# An antibody against the tryptophan face of a Fur family regulator

A tryptophan on a helix marked the middle of this site on a Fur family transcriptional regulator from Siphonobacter. The binder was an antibody Fv. All structures and rankings described here came from computation, and no affinity was measured.

Target: MMYKTESKDSKDTLSITERIRAYGTRHGIRHSPKRNAVAMVLEKATRAMDAEQVWLQLKQERVRISIGAVYLSLNWLVKAQLAQKKIREDRKAVFERM

Starting antibody: VH: QVQLQESGPGLVKPSETLSLTCTVSGFSVSGNYLHWVRQAPGKGLEWLGVISSSGTINYNTPFTSRLTISVDTSKNQFSLKLSSVTAADTAVYYCARARFMAFDHWGQGTLVTVSS VL: EIVLTQSPDFQSVTPKEKVTITCRASQSVDDDLHWYQQKPDQSPKLLIKHTSILDSGIPSRFSGSGSGTDFTLTINSLEAEDAATYYCQQSETPPYTFGQGTKLEIK

Modelled complex:
Amino acid sequence: MMYKTESKDSKDTLSITERIRAYGTRHGIRHSPKRNAVAMVLEKATRAMDAEQVWLQLKQERVRISIGAVYLSLNWLVKAQLAQKKIREDRKAVFERM
Amino acid sequence: QVQLQESGPGLVKPSETLSLTCTVSGFSVSGNYLHWVRQAPGKGLEWLGVISSSGTINYNTPFTSRLTISVDTSKNQFSLKLSSVTAADTAVYYCARARFMAFDHWGQGTLVTVSS
Amino acid sequence: EIVLTQSPDFQSVTPKEKVTITCRASQSVDDDLHWYQQKPDQSPKLLIKHTSILDSGIPSRFSGSGSGTDFTLTINSLEAEDAATYYCQQSETPPYTFGQGTKLEIK
Repeated sequence: MMYKTESKDSKDTLSITERIRAYGTRHGIRHSPKRNAVAMVLEKATRAMDAEQVWLQLKQERVRISIGAVYLSLNWLVKAQLAQKKIREDRKAVFERM
Repeated sequence: QVQLQESGPGLVKPSETLSLTCTVSGFSVSGNYLHWVRQAPGKGLEWLGVISSSGTINYNTPFTSRLTISVDTSKNQFSLKLSSVTAADTAVYYCARARFMAFDHWGQGTLVTVSS
Repeated sequence: EIVLTQSPDFQSVTPKEKVTITCRASQSVDDDLHWYQQKPDQSPKLLIKHTSILDSGIPSRFSGSGSGTDFTLTINSLEAEDAATYYCQQSETPPYTFGQGTKLEIK
């Protein structure tokens, strides 16, 4: 019965960390501190960010994360429909929360 | 096809302003991290400053009062002005692009000599 | 500011030999340490970024290692075209700084 929770409430009112937890619970996936950190950067962002901007923001917050882990986290968030990926005219991939 | 090219006068008199322009192609000055670096003859490399992808500018501390970095998006250029120059400012000046804070593309460099 | 000290300042080397250049930081730079090659009358060229990642198109004879304050650039089998000056650079803490350089010459 409870698996039919209103997606509007979950999507519109929950923090990205809560939405990650909900997604992980439904798919049997453990939380990742590095993935959560990437997600928080996108949640706070006022515009779409490329992977370099995400990496630099995390470096400024003193979160140790490899360039590869930033890409893996961003791609995971897109697959989970918690972020969207756009390709700009200069062919740069940018990401923003959904 | 990424290219950066410095241009400007090769000779500047002491106390005057050194002015250089970096013209870029293969990418936009907007949304990129663009730096100035210099190298005195026979010496090592010295970072001067950056304009970030958001347009924020940061200078190396000794240059804060003399250095201005600016951008002209319509010409796809960014520029350096260094005021009150002395012989110590004689150097090859490079513009460079950074990716993940490593300088992956450099201009050819231009020698500026400060002399009477 | 963070001072980077390279060793040696100069080295004359026979082709095919292994070359090791060190860079020591006055305080930790984590893995934010990069290596550049500069040939005479040319601009610097990025070799290795973030301690150990080869830049695109760089030959696999180049490698980097280290962490924190002690870093090494290695050329496993020196070739004639590797005669150049090599610089380390840190990007952990502004102002970004370079080592004084290591000049390699071919015997």

H: and L: mark heavy- and light-chain residues, numbered sequentially rather than by an antibody scheme; unprefixed residues are the target's. Initially, H:Phe100 lay against Ala51, Glu52, Trp55, Ile67 and Tyr71, while light-chain carboxylates paired with Lys59 and Arg64. Each round modified the best design so far, called the reference.

## CDR-H3 beside Trp55

Round 1 introduced H:Ala98Lys/H:Phe100His, and predicted binding was greatly reduced. The variant could not be placed reliably on the target. Histidine probably suited the phenylalanine's largely nonpolar surroundings poorly, though lysine may also have crowded a spot where alanine just grazed Glu52.

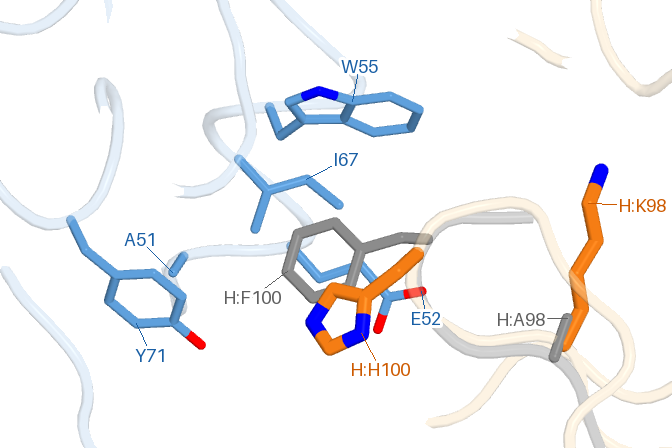
H:Phe100His/H:Ala98Lys overlaid on the reference pose, with old side chains gray, new ones orange, and target residues, including Trp55 and Tyr71, blue. Dashes in these pictures mark polar contacts in a single prediction; the description keeps to bonds found in a majority of the models.

With H:Ala98Ser/H:Arg99His in round 2, predicted binding was essentially unchanged. Histidine removed a positive charge near Lys92, serine brushed Glu52 as alanine had, and H:Met101 lost contact with Trp55. Small effects may have cancelled. The starting antibody remained the reference.

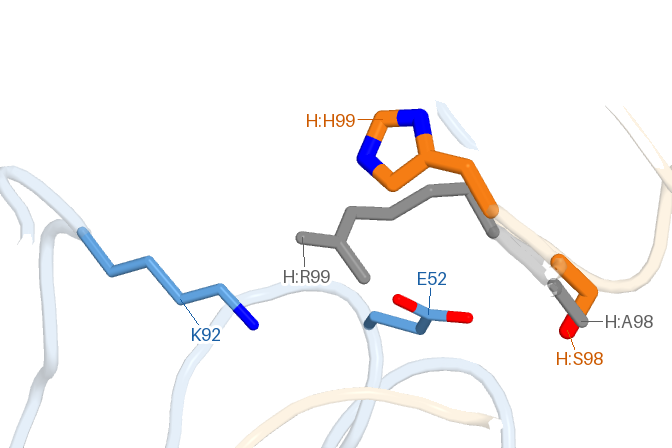
H:Arg99His/H:Ala98Ser with Glu52 and Lys92.

## The flanks at Gln53 and Lys59

Round 3, H:Ser52Arg/L:Glu92Asp, ranked higher and became the reference. The CDR-H2 serine had lacked a steady partner, whereas arginine formed a salt bridge with Asp50 and lay along Gln53, hydrogen-bonding to it. In CDR-L3, the shorter aspartate kept the bridge to Lys59. Arginine's reach seemed the likelier explanation, but neither change was tested alone.

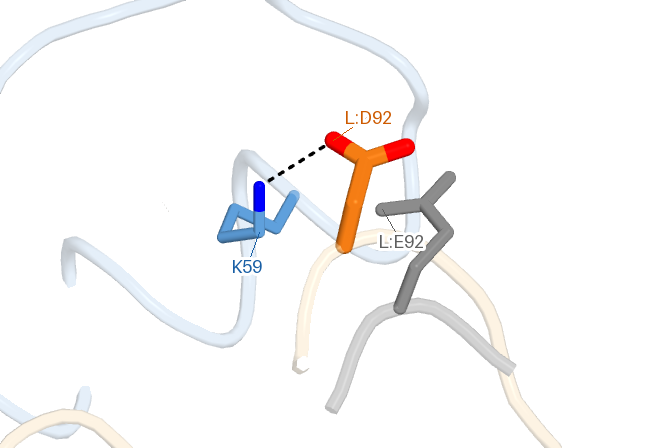
L:Glu92Asp beside Lys59.

Round 4 combined H:Ser53Tyr/L:Asp32Asn, and predicted affinity fell. Tyrosine gained a contact with Gln53, but the neutral asparagine in CDR-L1 only skimmed Trp55 and Lys59. Both its salt bridge to Lys59 and that of L:Asp92 were gone, which plausibly outweighed the added packing.

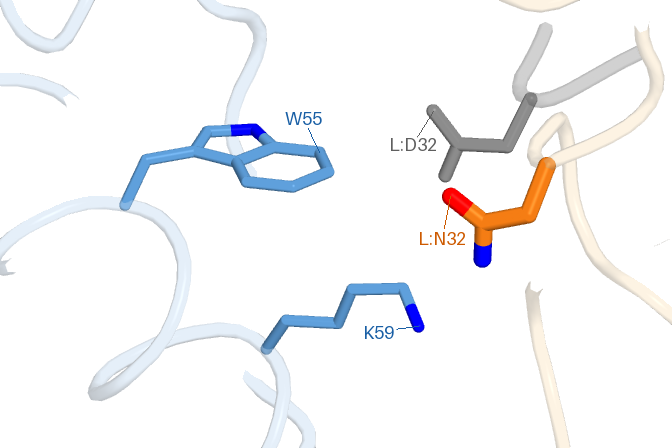
L:Asp32Asn with Trp55 and Lys59.

H:Tyr33Ile/H:Arg52Gln ranked lower in round 5. The CDR-H1 tyrosine had rested on Glu52 and Leu56, which isoleucine hardly reached. Glutamine, shorter than arginine and uncharged, held neither Asp50 nor Gln53. Either loss could have accounted for the drop.

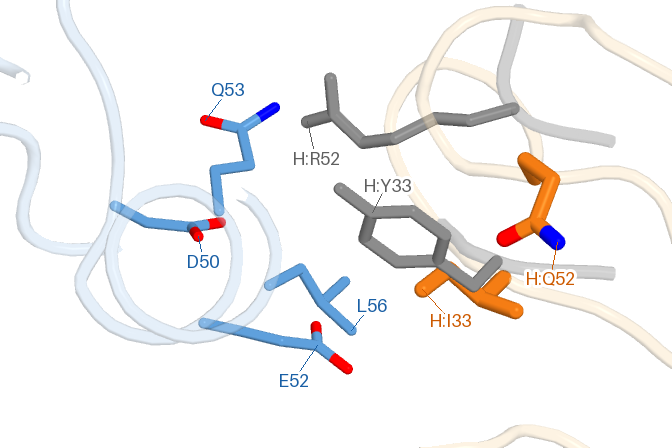
H:Tyr33Ile/H:Arg52Gln with Asp50, Glu52, Gln53 and Leu56.

## The central patch and the CDR2 loops

After H:Phe100Val/L:Asp32Asn in round 6, predicted affinity fell sharply, and no trustworthy pose emerged. Valine is hydrophobic but was probably too small to span the patch from Ala51 to Tyr71. The charge facing Lys59 was removed too, so the blame could not be divided.

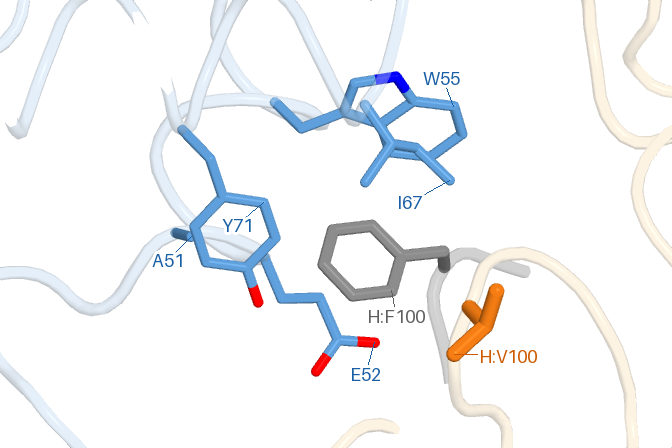
H:Phe100Val overlaid on the reference pose among Ala51, Glu52, Trp55, Ile67 and Tyr71.

Round 7 brought H:Ser54Gly/L:Ile53Thr, which improved predicted binding and was carried forward. Neither new residue steadily touched the target, and the old serine had only brushed Gln53. Elsewhere, Arg62 gained a salt bridge from L:Asp92 and a hydrogen bond from L:Thr93. The antibody may have settled differently, but local contacts did not explain the gain.

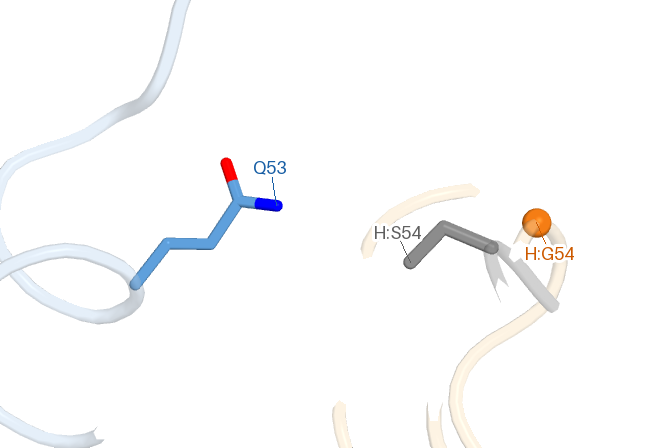
H:Ser54Gly near Gln53.

## Between Trp55 and the basic edge

In round 8, L:Asp32Tyr/L:Asp92Glu reduced predicted binding. Tyrosine exchanged a salt bridge for packing against Trp55 and Lys59. Glutamate still paired with Lys59, but both links to Arg62 disappeared. Even with H:Met101 now against Lys59, extra packing seemed a poor substitute for charge pairing.

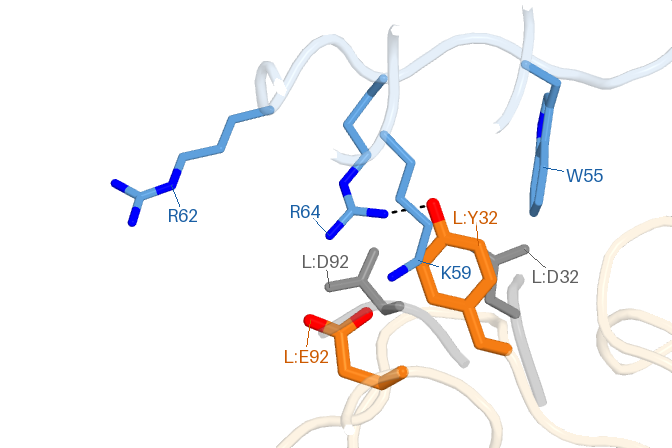
L:Asp32Tyr/L:Asp92Glu with Trp55, Lys59, Arg62 and Arg64.

The round 9 variant, H:Arg99Asn/H:Phe100Arg, ranked far lower and had no dependable pose. Any relief of repulsion near Lys92 was presumably overwhelmed by putting a charged group where the phenyl ring had met Trp55 and Ile67.

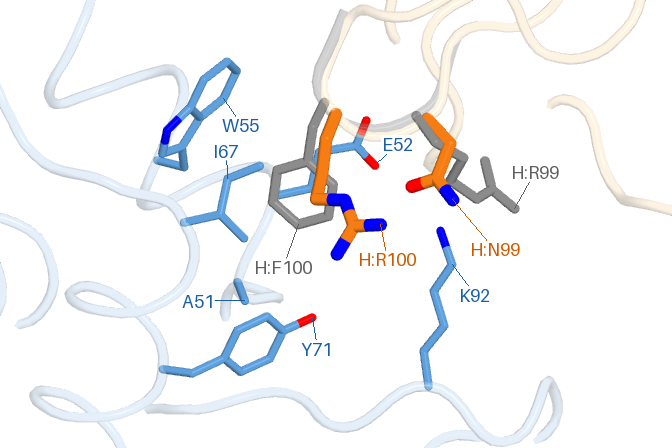
H:Phe100Arg/H:Arg99Asn overlaid on the reference pose near Trp55, Ile67, Tyr71 and Lys92.

Round 10 tried L:Asp32Tyr/L:Asp92Tyr, and predicted affinity fell steeply. L:Tyr32 again leaned on Trp55 and Lys59, while L:Tyr92 offered Lys59 only a backbone hydrogen bond. The Arg62 contacts vanished, as did the bridge from H:Arg52 to Asp50. This variant differed from round 8 only at L:92, so an acid there was favored over tyrosine, probably for its charge.

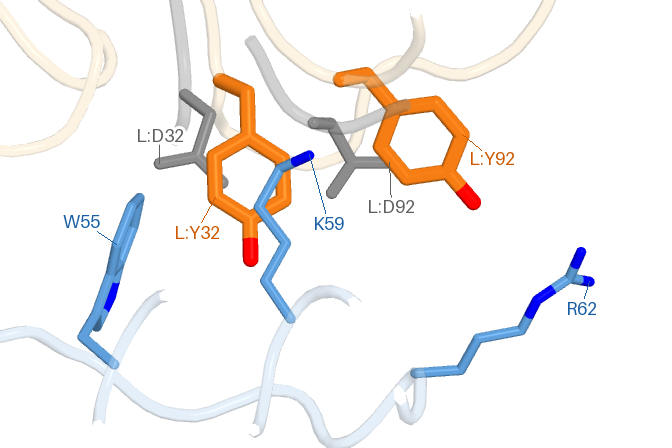
L:Asp32Tyr/L:Asp92Tyr with Trp55, Lys59 and Arg62.

H:Phe100Asn/L:Asp92Glu, in round 11, greatly reduced predicted binding and left the pose uncertain. Glutamate at L:92 had been compatible with a defined complex before, so suspicion fell mainly on the small, polar asparagine replacing the central ring.

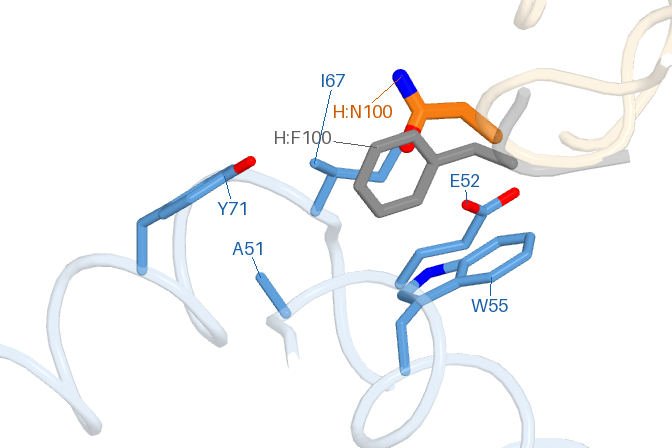
H:Phe100Asn overlaid on the reference pose among Ala51, Glu52, Trp55, Ile67 and Tyr71.

## Around the rim

Round 12 made H:Arg52Ser/L:Asp30Glu, and the design ranked lower. Glutamate preserved the packing and salt bridge with Arg64, but serine gave up Asp50 and Gln53, and the light chain released Arg62. Apparently neither a new hydrogen bond from H:Ser53 to Gln53 nor removing a positive charge near Arg88 compensated.

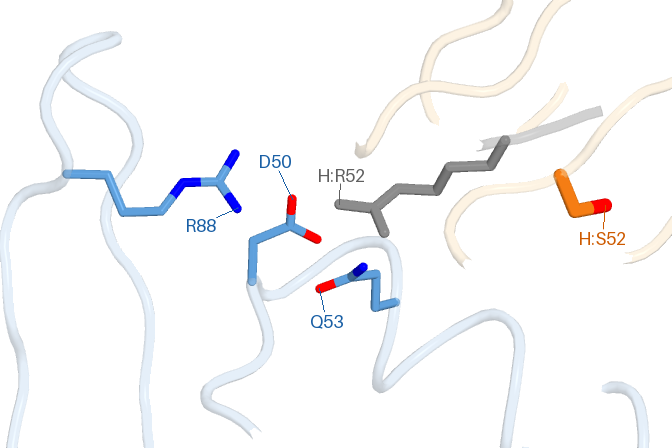
H:Arg52Ser with Asp50, Gln53 and Arg88.

With H:Gly31Gln/L:His50Ile in round 13, predicted affinity fell a long way. Glycine's backbone had hydrogen-bonded to Lys92, and the CDR-L2 histidine had lain against Trp55 and Ile67. Crowding in CDR-H1 or loss of the flat ring might have been responsible, but there was no reliable pose to inspect.

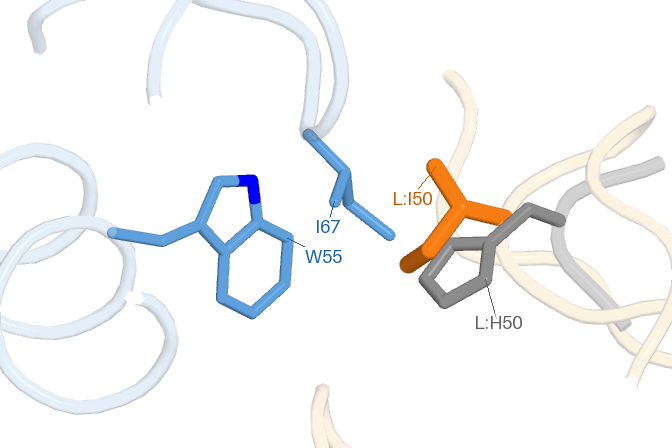
L:His50Ile with Trp55 and Ile67.

Round 14, H:Gly31Tyr/L:Asp32His, ranked far lower. Tyrosine reached Arg88, Glu89 and Asp90, hydrogen-bonding to Glu89, but the backbone bond to Lys92 was lost and H:Arg52 left Asp50 and Gln53. Histidine touched Trp55 and Lys59 without the aspartate's salt bridge. The new contacts seemed to come at the expense of more useful ones.

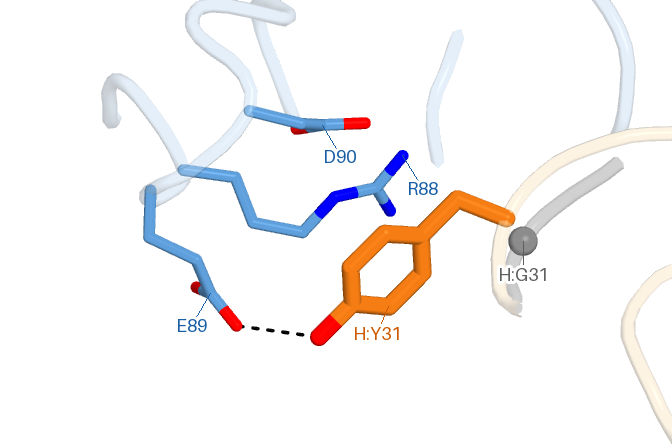
H:Gly31Tyr with Arg88, Glu89 and Asp90.

Round 15 introduced H:Ala98Ser/L:Asp55Glu; predicted affinity rose, and both changes were kept. Serine grazed Glu52 just as alanine had, and neither acid at L:55 had a steady target partner, so these contacts offered no explanation. The serine had also appeared in the neutral round 2, but never alone.

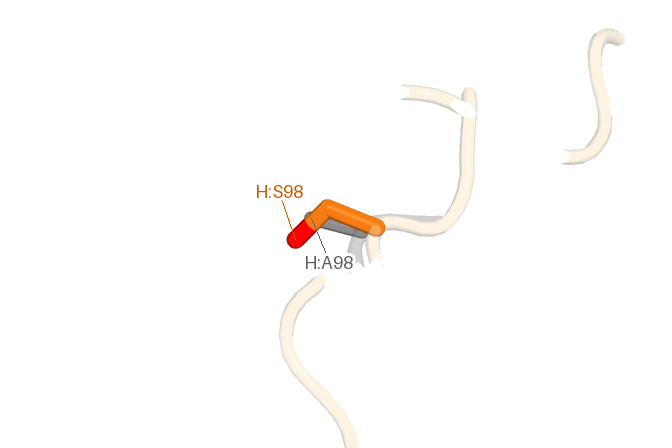
H:Ala98Ser, with no target residue near enough to draw.

## The whole interface

The round 15 design was the best overall and ranked far higher than the start. It carried H:Ser52Arg/H:Ser54Gly/H:Ala98Ser and L:Ile53Thr/L:Asp55Glu/L:Glu92Asp, and its interface was modelled with confidence.

Final antibody: VH: QVQLQESGPGLVKPSETLSLTCTVSGFSVSGNYLHWVRQAPGKGLEWLGVIRSGGTINYNTPFTSRLTISVDTSKNQFSLKLSSVTAADTAVYYCARSRFMAFDHWGQGTLVTVSS VL: EIVLTQSPDFQSVTPKEKVTITCRASQSVDDDLHWYQQKPDQSPKLLIKHTSTLESGIPSRFSGSGSGTDFTLTINSLEAEDAATYYCQQSDTPPYTFGQGTKLEIK

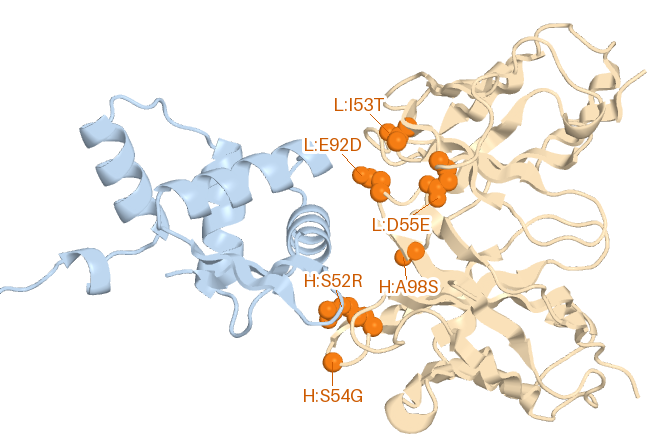
The final complex, with the target pale blue, the antibody pale orange, and side chains that differ from the start as orange spheres.

The predictions favored a nonpolar aromatic ring at the centre, with H:Phe100 against Trp55, Ile67 and Tyr71. Every variant replacing it ranked far lower, though each carried a second change. Flanking it, they favored the rings of H:Tyr33 on Glu52 and Leu56 and of L:His50 on Trp55 and Ile67.

Along the basic edge, they favored acids: L:Asp30, L:Asp32 and L:Asp92 all paired with Lys59 in the final model, and L:Asp30 also held Arg64. On the heavy-chain flank, they favored the long H:Arg52 reaching Gln53 and the small H:Gly31 presenting its backbone to Lys92. The bridges to Asp50 and Arg62 were absent from the final model and so appeared dispensable. The changes to avoid, by these predictions, were small or polar residues at H:100, bulk at H:31, a shorter side chain at H:52, and trading the carboxylates around Lys59 for amides or rings.